Nanobody designs against a probable nicotinate-nucleotide adenylyltransferase

Target, from the Bacteroidota/Chlorobiota group: MKTNIGLFGGAFDPIHLGHVAVVDSLLHHPELDEVWVVPTFHPSHRDKATIPFDDRVRLCETVFRDAPKVKVQALEKYLPPPSYTLKTLEFLQNEHPDYDFILCMGEDSARSLHQWFGYEQIIEKHRIFVAQRSESHKSDYDSDVRFHIEVIDHPMIDISSTESRERIVMHKALDEFLPEPVLTYLKEHPTLFH

Starting nanobody, with both chains numbered sequentially: QVQLVETGGGLVQPGGSLRLSCTASGFISSYSFSTWYRQAPGKQRELVAVISNSGSSTNYTDSVRGRFTISRDNTKNMVYLQMNSLKPEDTAVYYCNVWLNTSWGQGTQVTVSS

All structures and outcomes here are model predictions, not experimental measurements.

1. Could changing serine 52 to tyrosine and leucine 100 to asparagine cost the binder some grip? Yes, the predicted grip loosens sharply, and no reliable pose emerges. In CDR2, Ser52 hydrogen-bonds to target Glu176; in CDR3, Leu100 nestles against target Val20, Val23, Leu27 and Phe64. Polar asparagine probably suits that greasy patch poorly, though either swap could be responsible.

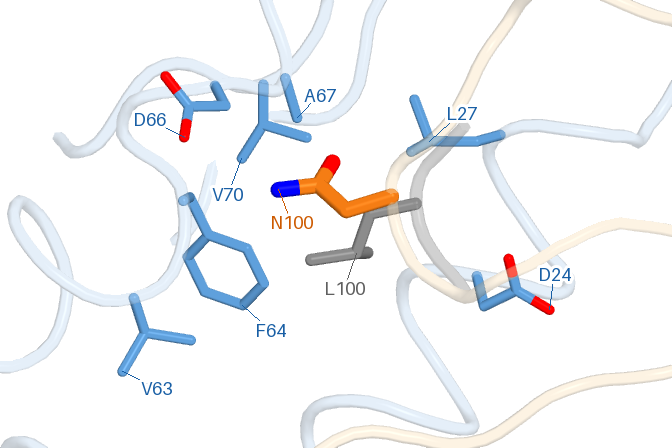
Leucine 100 (gray) to asparagine (orange), overlaid on the earlier pose, with target residues including Asp24, Leu27 and Phe64 in blue. Only one of the repeated predictions is pictured each time, with dashes for its possible hydrogen bonds; the description keeps to bonds found in a majority of the models.

2. Is binding preserved with asparagine 59 to aspartate and leucine 100 to phenylalanine? No, predicted binding is greatly reduced, with no dependable placement. The parent's Asn59, in CDR2, hydrogen-bonds to the backbone of target Met156. Aspartate cannot donate such a bond, and phenylalanine may overfill leucine's space.

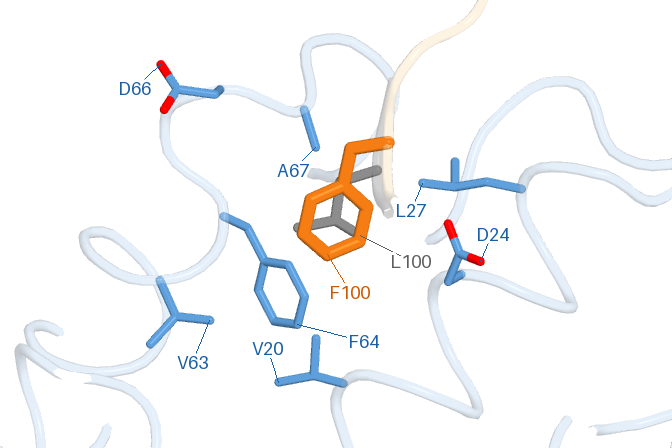
Leucine 100 to phenylalanine, near target Val20, Asp24 and Phe64.

3. What's the effect of serine 57 to glycine with asparagine 97 to serine? Negative, the model says. Binder Ser97 gains a hydrogen bond to target His28, but Gly57 gives up serine's bonds to target Glu176, and binder Gln1 loses its bond to target Asp66. The losses seem to outweigh the gain.

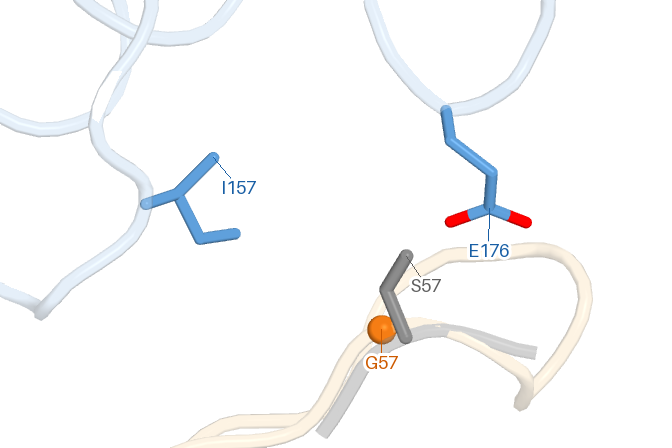
Serine 57 to glycine, near target Ile157 and Glu176.

4. Is the asparagine 59 to proline variant a stronger binder? No, it is predicted to bind about as well, and the parent sequence stays. Proline trades the bond to target Met156 for packing against target Ile157, suggesting that a compact nonpolar contact can compensate.

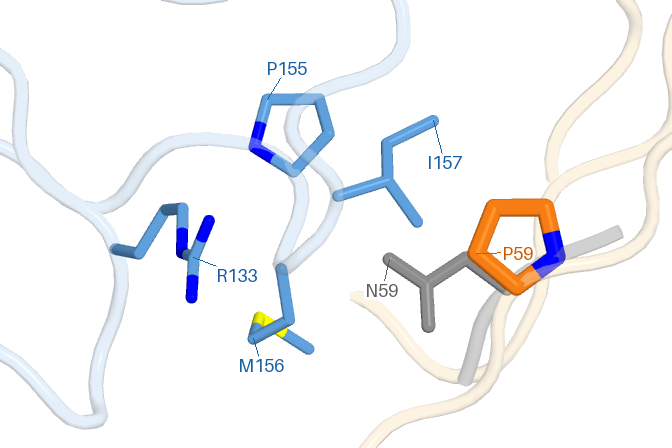
Asparagine 59 to proline, near target Met156 and Ile157.

5. Should tyrosine 31 to isoleucine and serine 57 to tyrosine go into affinity maturation? Optional; predicted binding seems unaffected, and neither is kept. In CDR1, Ile31 still touches target Val63 and Pro179 but loses tyrosine's hydrogen bond and wider reach. Binder Tyr57 leaves target Glu176 to bond with the Met156 backbone and rest on Ile157, perhaps offsetting that loss.

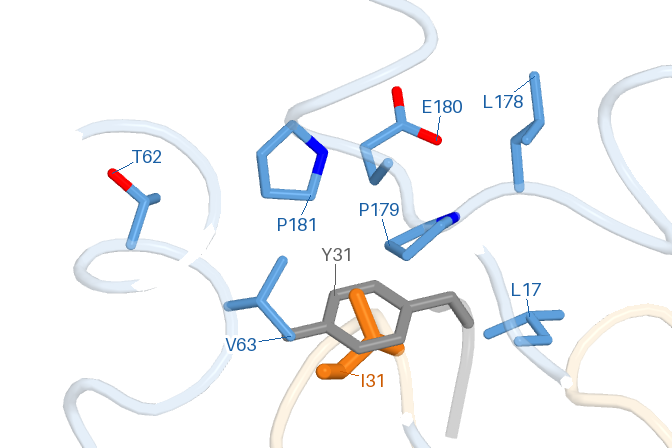
Tyrosine 31 to isoleucine, near target Val63, Pro179 and Pro181.

6. Following asparagine 101 to aspartate, how does the binder compare with the parent sequence? It is predicted to bind far worse, without a trustworthy pose. Binder Asn101 bonds to target His28 through its backbone, which aspartate shares, so the contacts leave this unexplained. Repulsion from target Asp24 is one possibility.

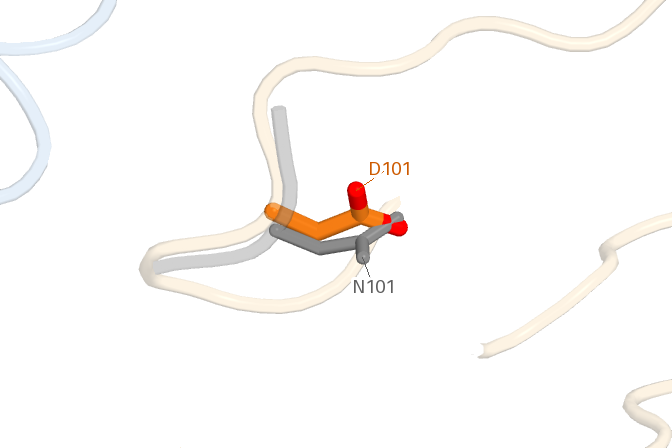
Asparagine 101 to aspartate, with no target residue close enough to draw.

7. Could tyrosine 31 to tryptophan and serine 32 to phenylalanine cost some grip? No, the modelled grip tightens, and this becomes the parent sequence. Binder Trp31 lets go of target Leu17 and Val63 but stays on Pro179, Glu180 and Pro181. Binder Phe32 grazes target Val63, where serine made no lasting contact. Broad rings may suit this surface, though the contacts alone show little gain.

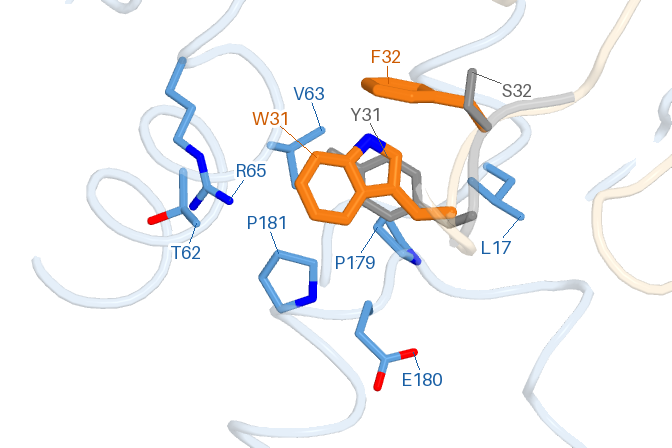
Tyrosine 31 to tryptophan and serine 32 to phenylalanine, near target Val63, Pro179 and Pro181.

8. Is binding preserved with tryptophan 31 to glutamate and phenylalanine 33 to methionine? No, it falls steeply in the prediction. Binder Glu31 abandons the target's prolines and touches only the like-charged Glu180, while binder Met33 keeps target Ile157 but loses Leu17. Lost ring packing and charge repulsion may both contribute.

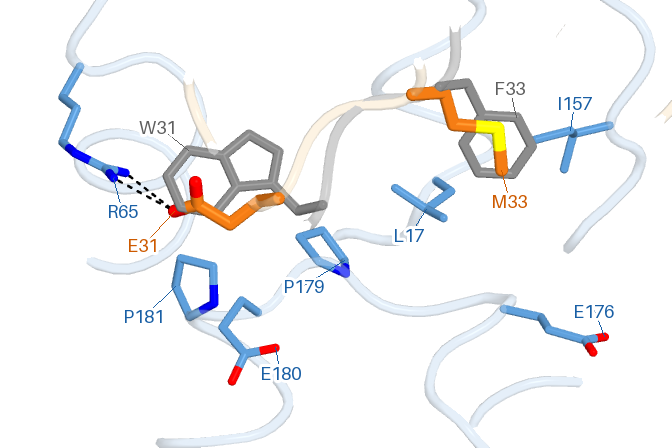
Tryptophan 31 to glutamate and phenylalanine 33 to methionine, near target Leu17, Ile157 and Glu180.

9. What's the effect of leucine 100 to tyrosine? Strongly negative in the model, which finds no convincing pose. This swap alone is enough, suggesting that leucine's niche beside target Val20 and Phe64 cannot take a large, rigid ring.

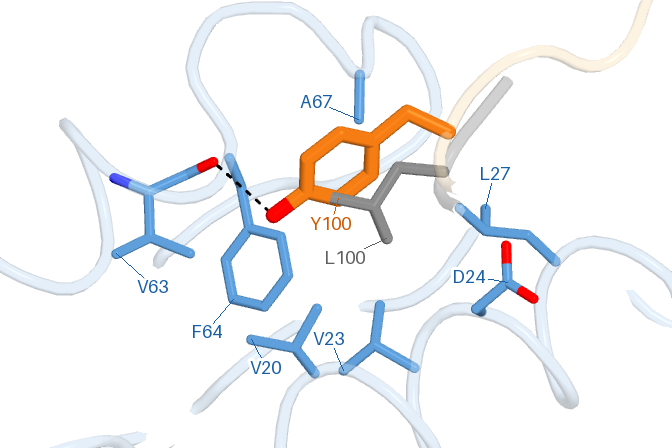
Leucine 100 to tyrosine, near target Val20, Val23 and Phe64.

10. Is the variant with phenylalanine 33 to tyrosine and tryptophan 99 to phenylalanine a stronger binder? Yes, it is predicted to be stronger and becomes the parent sequence. Binder Tyr33 holds target Ile157, and the smaller Phe99 in CDR3 retains target Ala21, Asp24, Pro155 and Ile157. Both lose target Leu17, and Phe99 also loses Val20, while framework Leu47 regains target Met156. The binder may seat better, but neither swap can be credited alone.

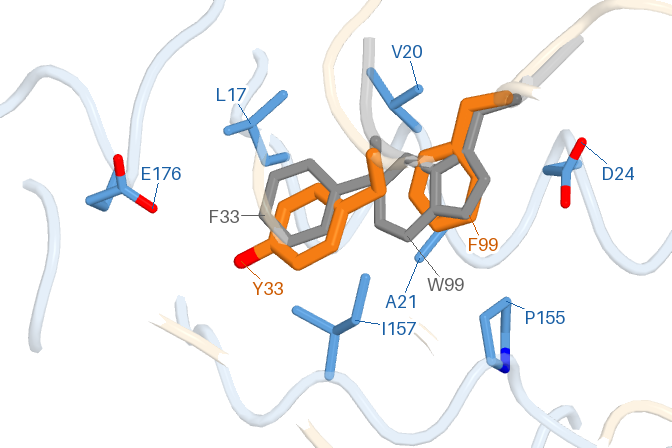
Tryptophan 99 to phenylalanine and phenylalanine 33 to tyrosine, near target Ala21, Asp24 and Ile157.

11. Should asparagine 97 to aspartate and leucine 100 to lysine go into affinity maturation? No; they seem to undermine predicted binding badly, leaving the pose uncertain. The parent's Asn97 only brushes target His28, whereas Leu100 lies against target Val20 and Phe64. Burying lysine's charge there is probably costly, though aspartate may share the blame.

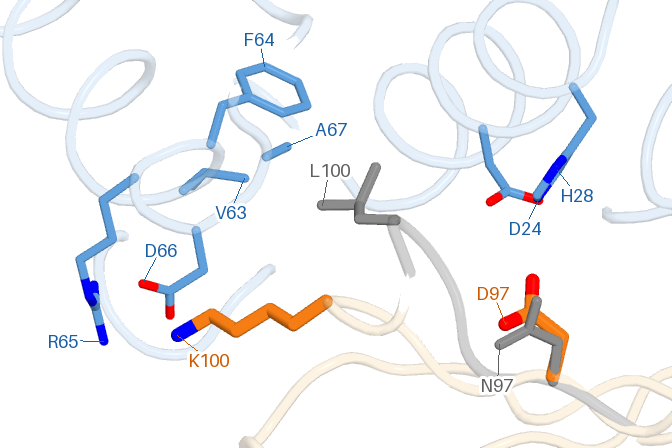
Leucine 100 to lysine and asparagine 97 to aspartate, overlaid on the earlier pose near target Asp24, His28 and Phe64.

12. Following isoleucine 28 to arginine, how does the binder compare? It binds better in the model and becomes the parent sequence. Isoleucine had no persistent contact, and arginine sits near target Arg65, a like charge that hardly explains the gain. The benefit may be indirect: binder Trp31 now meets target Thr62, binder Phe32 settles on target Val63, and binder Asn53 bonds to the target's Asp175 backbone.

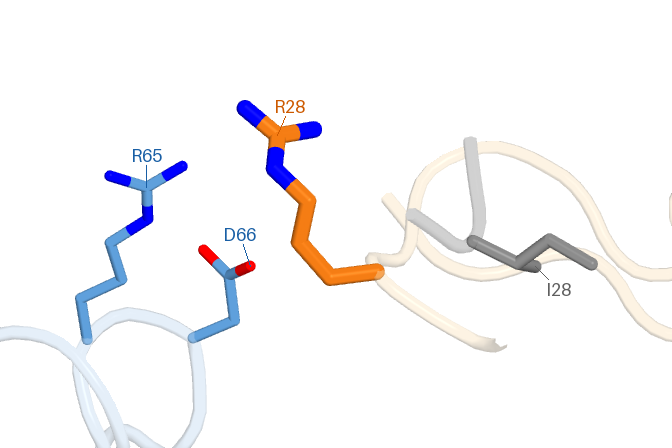
Isoleucine 28 to arginine, near target Arg65 and Asp66.

13. Could valine 50 to methionine and asparagine 59 to phenylalanine cost some grip? Yes, the computed grip loosens greatly. Binder Met50 keeps target Ile157 but loses Met156, and binder Phe59 exchanges the Met156 hydrogen bond for contact with target Pro155. Framework Leu47 also leaves Met156, so the added bulk may push this target loop away.

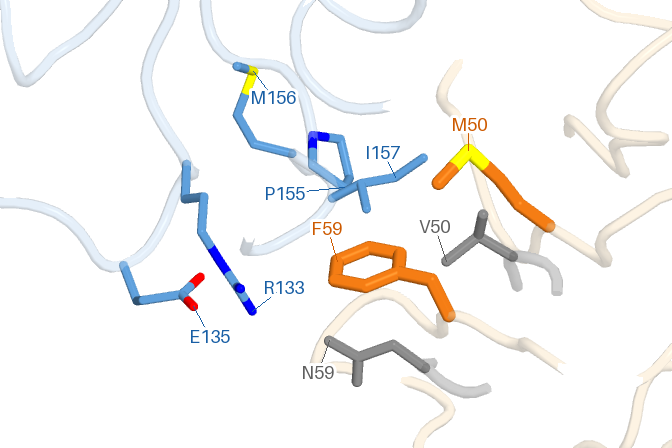
Valine 50 to methionine and asparagine 59 to phenylalanine, near target Pro155, Met156 and Ile157.

14. Is binding preserved with asparagine 53 to glutamine and serine 56 to glycine? No, predicted binding is reduced. The longer Gln53 loses the bond to target Asp175, and Gly56 lacks the hydroxyl that held target Glu176. Both probably loosen CDR2's hold on this acidic loop.

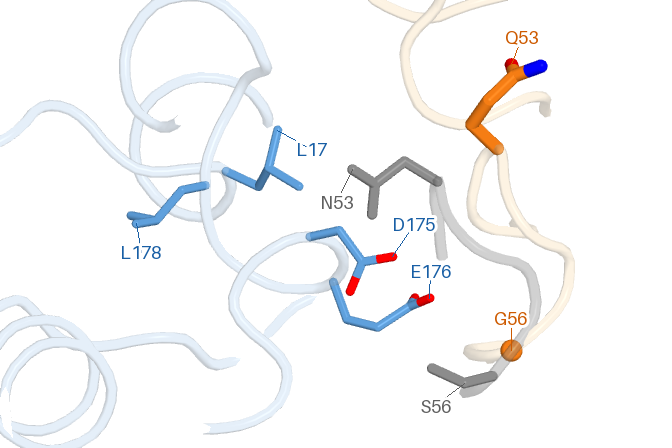
Asparagine 53 to glutamine and serine 56 to glycine, near target Asp175 and Glu176.

15. What's the effect of serine 52 to glycine with asparagine 53 to glutamine? Strongly negative, by prediction. Binder position 52 only skims target Glu176 either way. The bond to target Asp175 goes, and binder residues 53 to 55 make backbone bonds to Glu176. Binder Trp31, Phe32 and Thr102 all lose packing, suggesting that the rearranged loop unsettles the rest of the interface.

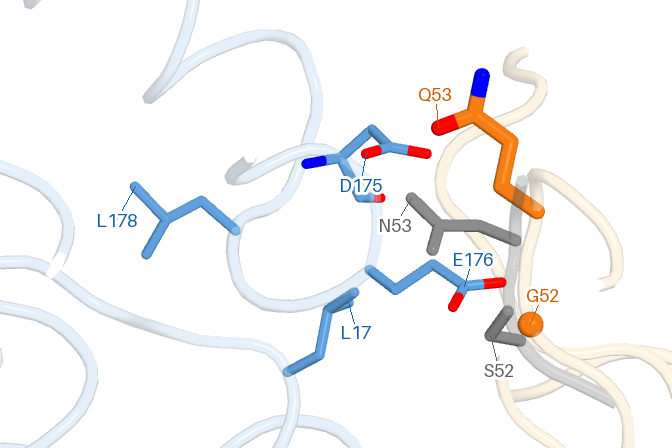
Asparagine 53 to glutamine and serine 52 to glycine, near target Asp175 and Glu176.

16. Is the asparagine 59 to phenylalanine variant a stronger binder? No, it is predicted to be much weaker, even with Val50 unchanged. Phenylalanine leaves target Met156 for Ile157, which binder Val50 then loses, and binder Trp31 and Phe32 shed contacts too. Proline gave up the same hydrogen bond harmlessly in an earlier parent, so bulk is the likelier cause.

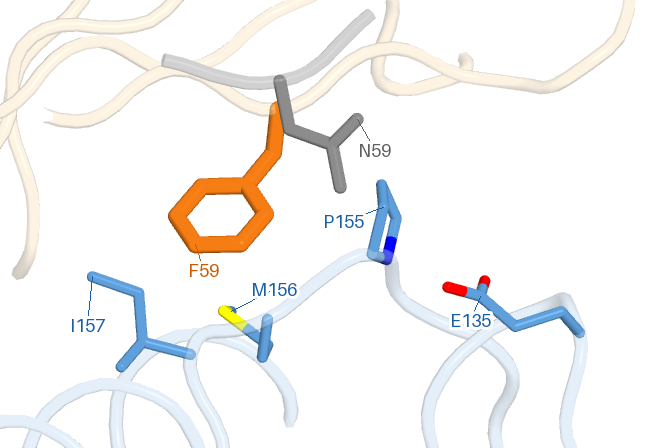
Asparagine 59 to phenylalanine, near target Pro155, Met156 and Ile157.

The best sequence is design 12, carrying Arg28, Trp31, Phe32, Tyr33 and Phe99. It is predicted to bind far better than the start, with a confidently modelled interface: QVQLVETGGGLVQPGGSLRLSCTASGFRSSWFYSTWYRQAPGKQRELVAVISNSGSSTNYTDSVRGRFTISRDNTKNMVYLQMNSLKPEDTAVYYCNVFLNTSWGQGTQVTVSS

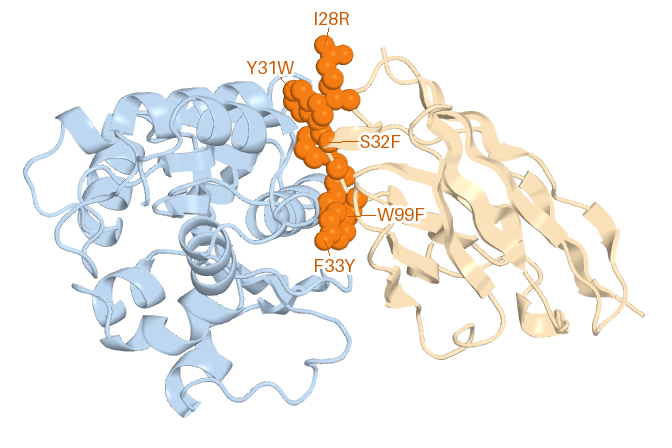
The final complex, target pale blue and binder pale orange, with side chains that differ from the start as orange spheres.

The predictions favor a hydrophobic, aromatic center. Binder Leu100 fits against target Val20, Val23 and Phe64 while its backbone bonds to Asp24, and Phe99 bridges that helix and the target's Pro155 and Ile157. In CDR1, Trp31 covers target Thr62, Glu180 and Pro181, Phe32 covers Val20 and Val63, and Tyr33 reaches Leu17, Ile157 and the Glu176 backbone. Arginine is preferred to isoleucine at binder position 28.

Around this center, they favor short hydrogen-bonding side chains: binder Asn53, Ser54 and Ser56 facing target Asp175 and Glu176, and Asn101, whose backbone holds target His28. Binder Val50 and asparagine or proline at 59 suit the target's Met156 loop.

They disfavor tyrosine at binder position 100, phenylalanine at 59 and aspartate at 101. Evidence from paired swaps also argues against other replacements for Leu100, glutamate at 31, glutamine at 53 and glycine in place of the CDR2 serines.